How does a binder grip a β-sheet face where charged side chains surround exposed aromatic rings? This site on acylphosphatase offers a tyrosine and a tryptophan among glutamates, lysines and arginines, and covering them means displacing water from their polar neighbours.

Target sequence: MKKRLEAKVYGRVQVVMFRDFTQRNARKLGLTGFARNETDGTVWVVAEGEEEKLKLLLAKLNRGPMFARVEEVEIEWKEPSGKFRDFAIEYAN

Starting nanobody (VHH): QVQLQESGGGLVQPGGSLRLSCAASGFTLSSHAMYWVRQAPEKGLEWVSTILSKSGRTYYADSVKGRFTVSRDNAKNTLYLQMNSLKPEDAAQYYCAKRKFSDEPLAYDYRGQGTQVTVSS

Predicted complex (target, then binder):
Amino acid sequence: MKKRLEAKVYGRVQVVMFRDFTQRNARKLGLTGFARNETDGTVWVVAEGEEEKLKLLLAKLNRGPMFARVEEVEIEWKEPSGKFRDFAIEYAN
Amino acid sequence: QVQLQESGGGLVQPGGSLRLSCAASGFTLSSHAMYWVRQAPEKGLEWVSTILSKSGRTYYADSVKGRFTVSRDNAKNTLYLQMNSLKPEDAAQYYCAKRKFSDEPLAYDYRGQGTQVTVSS
């Protein structure tokens, strides 16, 4: 029922408002977690919530916003941590 | 029993070339995005290159763009890194790796001993 989706999004995905796109869609779907640009050019997404809503978010990630080119999305399903209160944009250290 | 074995390192002059190999067993390389990372003395791991599982697209750190080429041979289940125009700054222990899913910034699941690249005048 409630699950955790971890996704690594590859492609032309960092300078195209991808994290903003992800945050907006996750919030609309009632999901919590974060999106973060990684130094290897990917976007890392962790989302928790209802499995059916997470599948909808995944469909959005595979499509991406208008100027993105999503080439692959690698995913893993896990048990939710329950530690997130909203969906944030985070920055790598 | 997943195994990664790096080879092909050695001592080269500045401007020289090396080809690193990473032989994989216990899993299919082409089913995963694969990475080359390196570690110089007194430094953390530095991402070098990625090759994607489905598309086969390649990505490179700015410090190696135009000089390094990642590739794979699916029949041999082997990943390669062709390193040209080597600089002293490229000296490091080189590892191949899969991604590690975690909350941590960019994490790698590397298992081999690595292979040493030394660049000296």
């Amino acid at each position: 029922m409630k699950k955790r989706l971890e996704a690594k999004v590859y492609g032309r995905v960092q300078v195209v408002m991808f994290r903003d796109f992800t945050q907006r869609n996750a919030r609309k779907l009632g999901l919590t977690g974060f999106a973060r640009n990684e130094t290897d050019g990917t976007v890392w997404v962790v989302a928790e919530g209802e499995e059916e809503k997470l599948k909808l978010l995944l469909a959005k990630l595979n499509r991406g916003p208008m100027f993105a080119r999503v080439e692959e999305v690698e995913i893993e399903w896990k048990e939710p941590s329950g530690k997130f209160r909203d969906f944030a944009i985070e920055y790598a250290n | 029993q997943v195994q990664l074995q790096e080879s092909g390192g050695g001592l080269v002059q500045p401007g020289g070339s090396l080809r690193l190999s990473c032989a994989a067993s216990g899993f299919t390389l082409s089913s995963h995005a694969m990475y080359w990372v390196r570690q110089a003395p007194e430094k953390g791991l530095e991402w070098v290159s990625t090759i994607l599982s489905k598309s086969g697209r390649t990505y490179y750190a700015d410090s190696v763009k135009g000089r390094f080429t990642v590739s794979r041979d699916n029949a041999k289940n082997t990943l390669y890194l062709q390193m040209n125009s080597l600089k002293p700054e490229d000296a490091a222990q080189y590892y191949c790796a899969k991604r590690k899913f975690s909350d941590e910034p960019l994490a790698y699941d590397y298992r081999g001993q690595g292979t040493q690249v030394t660049v000296s005048s």

All structures and outcomes here are computed rather than measured, with each mutation's effect inferred from how a structure prediction model rates the interface. Numbering runs sequentially along each chain, not by an antibody scheme. Each round mutates the working design, the best nanobody so far, and is compared with it.

## Round 1

What does L52→M + R99→T + S102→E do?

Prediction: The effect is negative, and the set is dropped. Originally, binder L52 in CDR2 rests against target Y10 and E72, while in CDR3, R99 lies against target K8 and S102 makes a backbone hydrogen bond with target W44. The variant cannot be placed reliably, and no single mutation can be blamed.

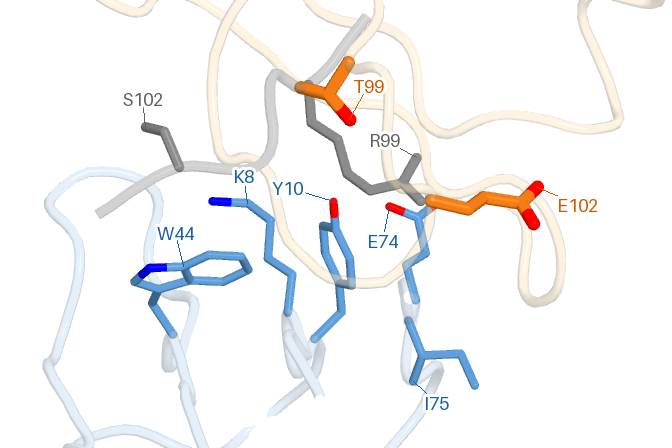
R99→T + S102→E overlaid on the earlier pose, with old side chains gray, new ones orange, and target K8, Y10, W44, E74 and I75 blue. Dashes in these pictures mark polar contacts in a single prediction; the discussion ignores those that don't recur across predictions.

## Round 2

How does Y108→N in CDR3 fare?

Prediction: It is expected to impair binding, so tyrosine stays. Binder Y108 only grazes target D40, yet the variant's pose is uncertain. That slight contact does not explain the loss.

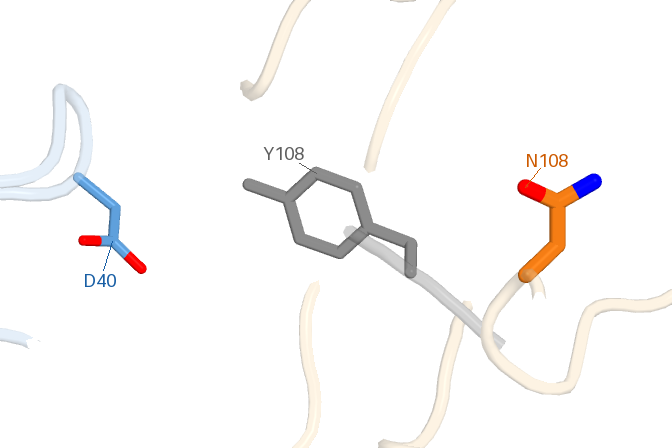
Y108→N overlaid on the earlier pose, beside target D40.

## Round 3

What follows from L106→N in CDR3?

Prediction: Computed affinity rises, and N106 joins the working design. Leucine lay against target E38, T39 and D40. Asparagine keeps the backbone hydrogen bond with E38 and adds bonds to T39's backbone and side chain, suggesting that an amide suits this polar loop better than a hydrocarbon.

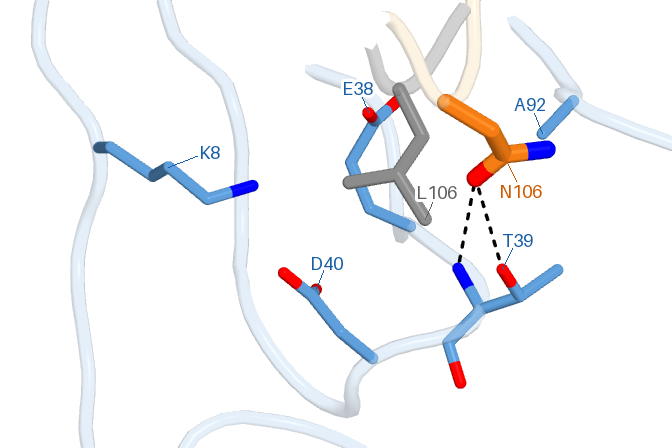
L106→N with target E38, T39 and D40.

## Round 4

What about S53→R + Y59→N + Y108→R?

Prediction: The effect is strongly negative, and none is kept. Binder S53 had hydrogen-bonded to target E72, while the two tyrosines made only glancing contacts. No dependable pose emerges, and the three effects cannot be separated.

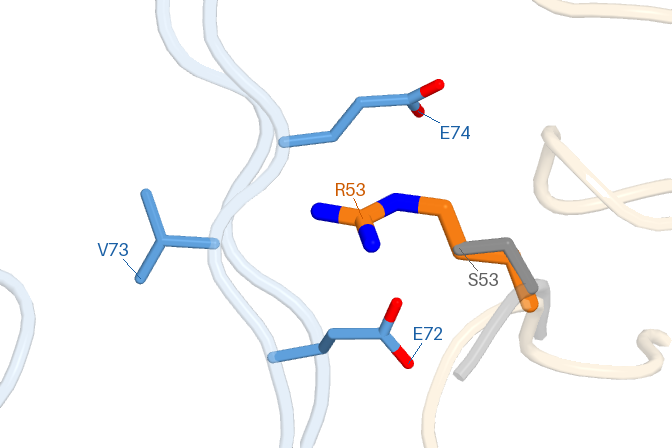
S53→R near target E72, V73 and E74.

## Round 5

How does S53→T + R99→G + D103→S compare?

Prediction: Modelled affinity falls sharply, so the working design stands. In it, binder S53 bonds to target E72, binder R99 leans on target E74, and binder D103 forms salt bridges with target R4 and K83. Disturbing any of these could matter, but the variant's placement is too uncertain to tell.

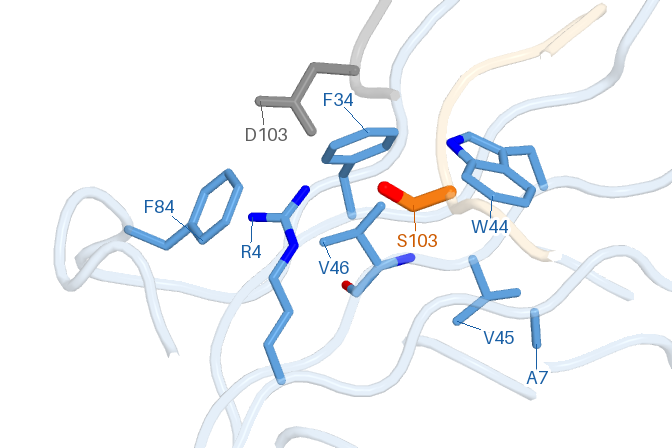
D103→S overlaid on the earlier pose, with target residues including R4 and W44.

## Round 6

What happens with L52→I?

Prediction: The effect is neutral, and leucine stays. Isoleucine covers the same target residues, Y10 and E72, and binder Y59 gains a hydrogen bond to target E71. Either branched hydrocarbon seems to fit.

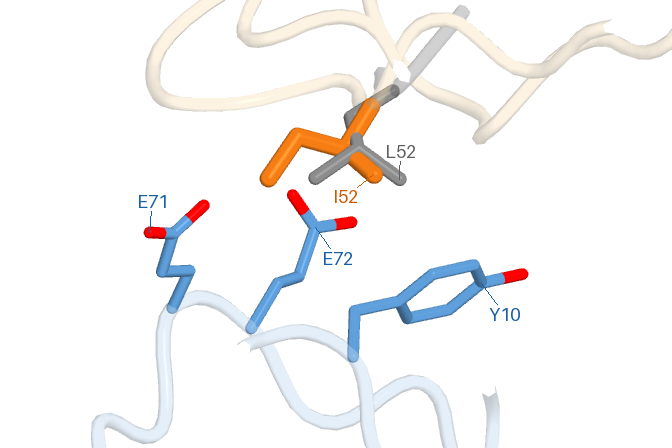
L52→I with target Y10, E71 and E72.

## Round 7

What does R57→K + R99→Y + F101→H bring?

Prediction: The set is expected to improve binding, and all three are carried forward. Binder K57 forms a salt bridge with target E71, which arginine simply lay against in the working design. Binder Y99 trades arginine's contact with target E74 for packing against target K8 and W44 and a hydrogen bond to E38. Binder H101 bonds to target E6 but loses phenylalanine's contacts with target E74 and K78. The gain belongs to the combination and need not come from every member.

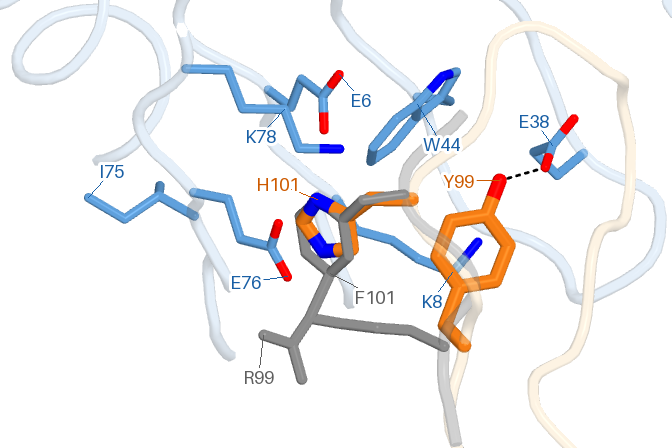
R99→Y + F101→H with target E6, K8, E38, W44, I75, E76 and K78.

## Round 8

Does K54→R in CDR2 change anything?

Prediction: Computed affinity holds steady, and lysine is retained. Both residues touch target E72 and share a backbone hydrogen bond with it, which probably depends little on the choice of basic side chain.

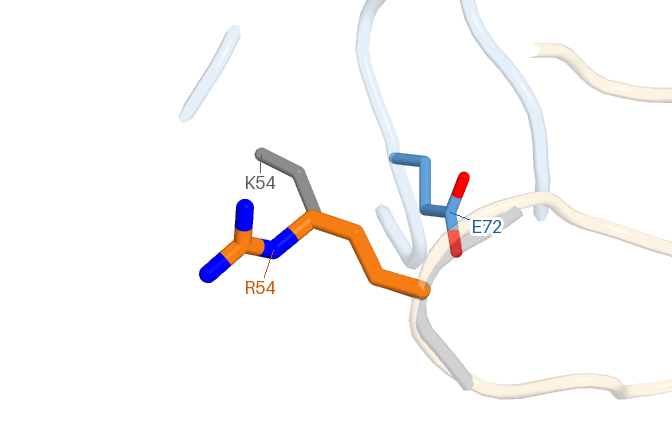
K54→R beside target E72.

## Round 9

How does Y99→M turn out?

Prediction: It is expected to impair binding severely, so Y99 remains. Methionine still lies against target K8 and W44 but lacks tyrosine's hydrogen bond to target E38. Packing alone may be insufficient among these charged groups.

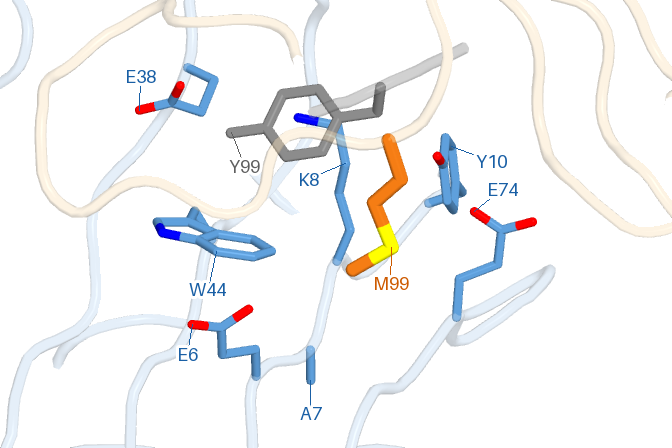
Y99→M with target K8, E38 and W44.

## Round 10

What is the effect of T50→Y in CDR2?

Prediction: It is positive, and Y50 enters the working design. Threonine scarcely reached target Y10. Tyrosine spans target Y10 and D40 and hydrogen-bonds to the D40 backbone. Its longer reach plausibly fills unused space, although binder Y35 gives up its own packing against Y10.

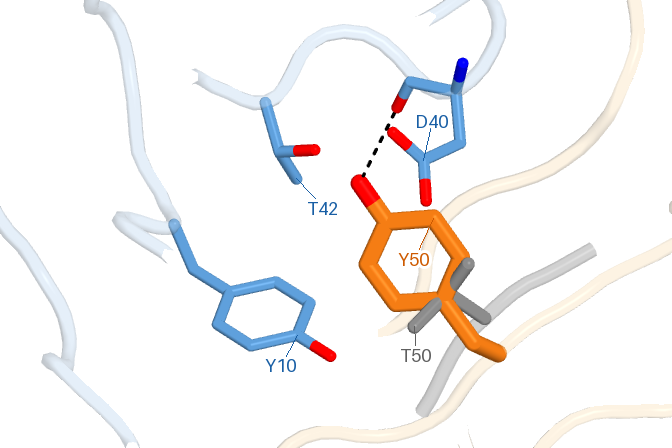
T50→Y with target Y10, D40 and T42.

## Round 11

Where does Y99→N lead?

Prediction: Modelled affinity is about the same, and tyrosine is kept. Asparagine loses the contacts with target E38 and W44 but hydrogen-bonds to target K8. Set beside methionine, this suggests that a polar bond matters more here than bulk.

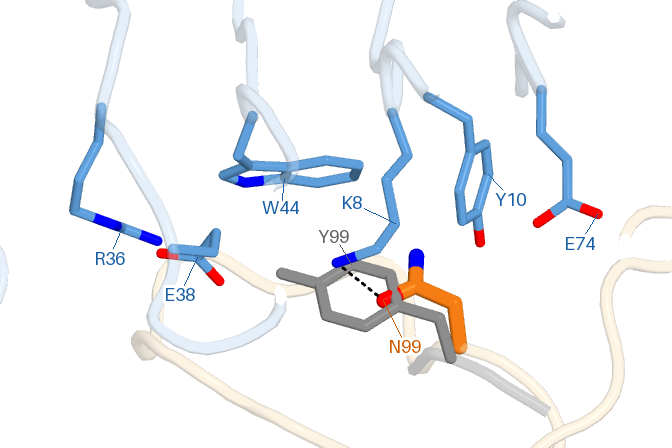
Y99→N with target K8, E38 and W44.

## Round 12

What does A33→R do in CDR1?

Prediction: The effect is strongly negative, so alanine stays. Binder A33 sits against target Y10 and makes a backbone hydrogen bond with target E74. Arginine may be too large for so close an approach, though there is no trustworthy pose to confirm it.

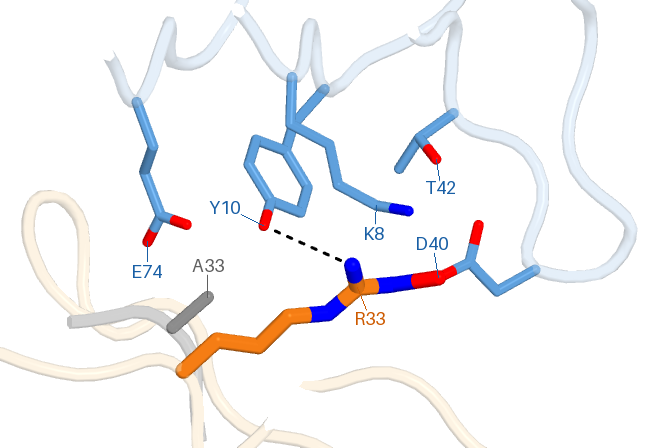
A33→R near target K8, Y10 and E74.

## Round 13

What happens with H101→F?

Prediction: Computed affinity rises, and the working design takes back phenylalanine. Histidine's hydrogen bond to target E6 disappears, but contact with target E74 and the backbone bond with K78 return. A nonpolar ring seems to suit the patch around target W44 and I75. In hindsight, round 7's gain probably came from one or both of its other mutations.

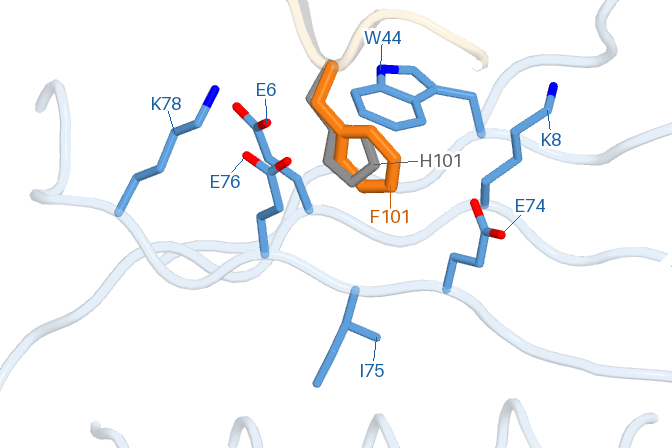
H101→F with target E6, W44, E74, I75 and K78.

## Round 14

How does F101→W compare?

Prediction: It is expected to impair binding and is set aside. Tryptophan reaches additional target residues, A7 and K8, but loses the backbone bond with K78. The larger ring may shift the loop, so touching more need not mean fitting better.

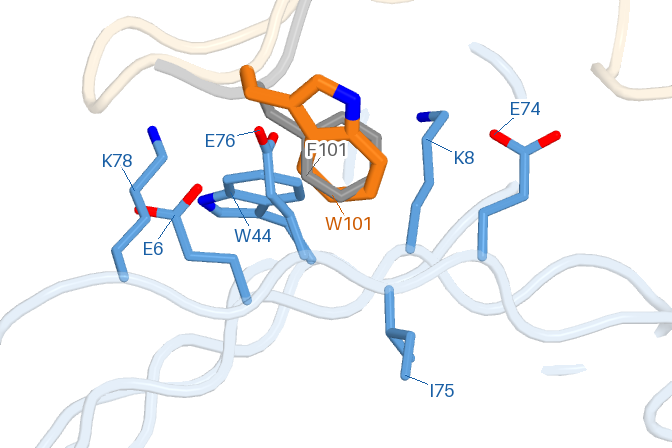
F101→W with target K8, W44, E74 and K78.

## Round 15

What comes of Y35→E in CDR1?

Prediction: Modelled affinity falls steeply, and Y35 is retained. Tyrosine hydrogen-bonds to target Y10 and D40. Glutamate gains a salt bridge with target K8 but puts negative charge near D40, while binder Y50 loses its hold on that aspartate. Repulsion and lost bonds likely outweigh the new pairing.

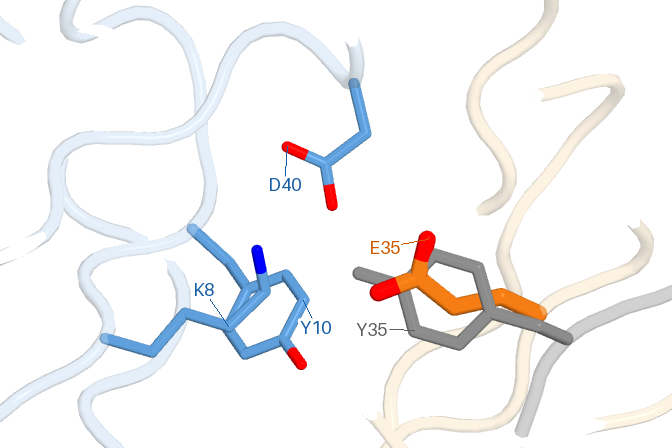
Y35→E with target K8, Y10 and D40.

## Round 16

How does L52→N fare?

Prediction: The effect is strongly negative, and the mutation is discarded. Leucine contacts target Y10, E71 and E72, whereas the variant has no reliable placement. Since isoleucine is tolerated and asparagine is not much smaller, nonpolar surface appears to be what counts.

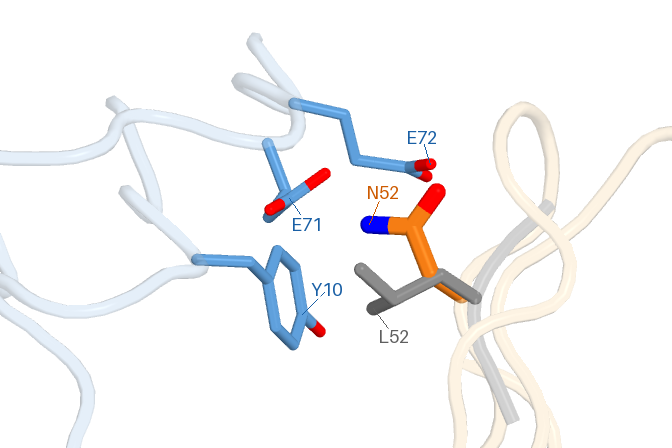
L52→N overlaid on the earlier pose, with target Y10, E71 and E72.

## Round 17

What about Y59→K in CDR2?

Prediction: Computed affinity falls, so tyrosine stays. Both side chains merely brush the target near G11. Binder Y50 loses its contacts with target D40, so the cost may be indirect.

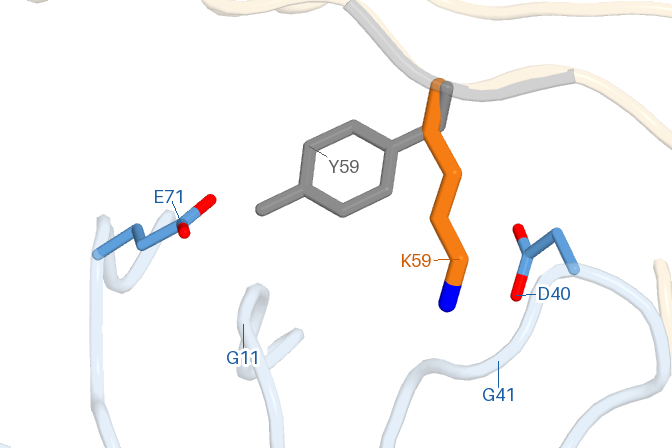
Y59→K near target G11, D40, G41 and E71.

## Round 18

What follows from K57→G in CDR2?

Prediction: The effect is negative, and lysine is kept. Glycine gives up the packing and salt bridge with target E71. Binder S55 and Y59 gain hydrogen bonds to that glutamate, but apparently do not compensate.

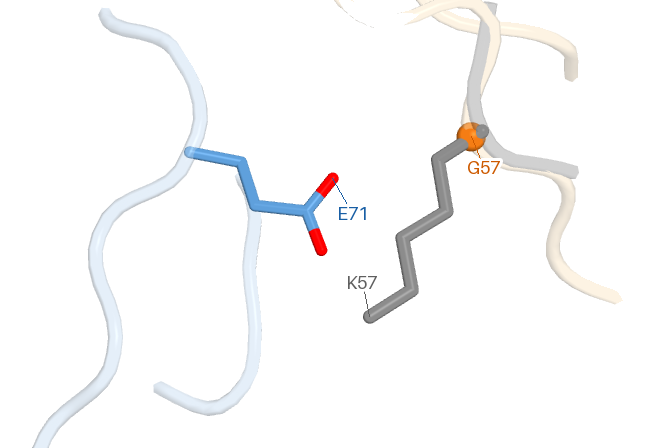
K57→G beside target E71.

## Round 19

What does L52→R do?

Prediction: It is expected to impair binding greatly, so leucine remains. Arginine still touches target Y10 and adds salt bridges with target E71 and E72. However, binder A33 loses its backbone bond with target E74, and binder Y35 its bond to Y10. Accommodating the long, charged side chain seems to unsettle its neighbours.

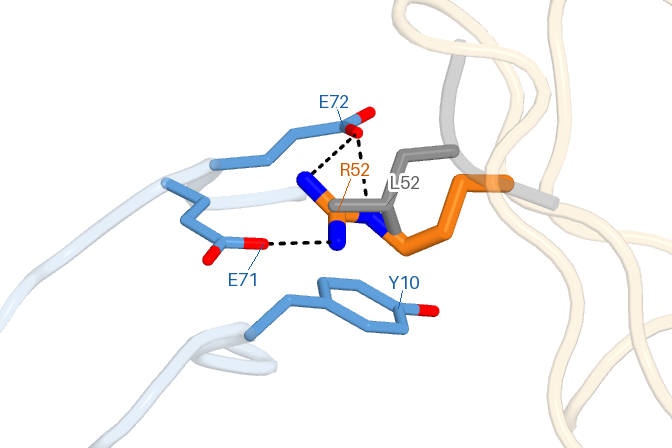
L52→R with target Y10, E71 and E72.

## What this target wants

The best design overall carries T50→Y + R57→K + R99→Y + L106→N. Its predicted binding is far better than the start's, and its interface is modelled with confidence.

Final sequence: QVQLQESGGGLVQPGGSLRLSCAASGFTLSSHAMYWVRQAPEKGLEWVSYILSKSGKTYYADSVKGRFTVSRDNAKNTLYLQMNSLKPEDAAQYYCAKYKFSDEPNAYDYRGQGTQVTVSS

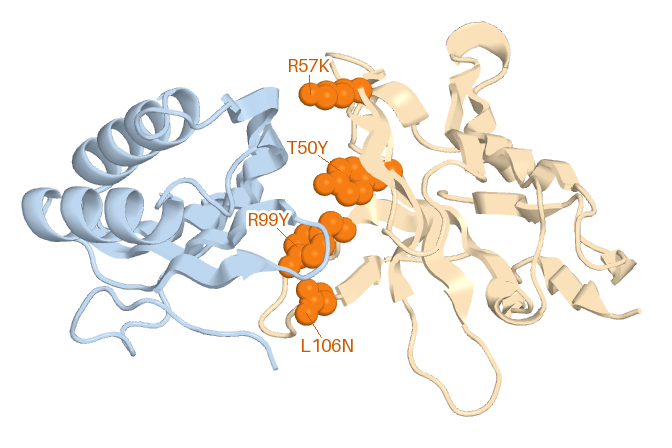
The final complex, with the target pale blue, the binder pale orange, and side chains that differ from the start as orange spheres.

Around target Y10 and D40, the predictions favor a small residue at binder position 33, hydrogen-bonding tyrosines at 35 and 50, and a branched hydrocarbon at 52. Along the acidic strand, they favor backbone bonds from binder 53 and 54 to target E72, with a basic side chain at binder 57 facing target E71.

In CDR3, they favor phenylalanine at 101 against target W44 and I75, a neutral hydrogen-bonding residue at 99, and asparagine at 106 beside target T39. The binder's tyrosines at 59 and 108 are worth keeping despite their light contacts.

The predictions disfavor arginine at binder 33, an acid at 35, polar or charged residues at 52, glycine at 57, methionine at 99, and histidine or tryptophan at 101. On this charged face, a new salt bridge appears to be a poor trade when it displaces established hydrogen bonds.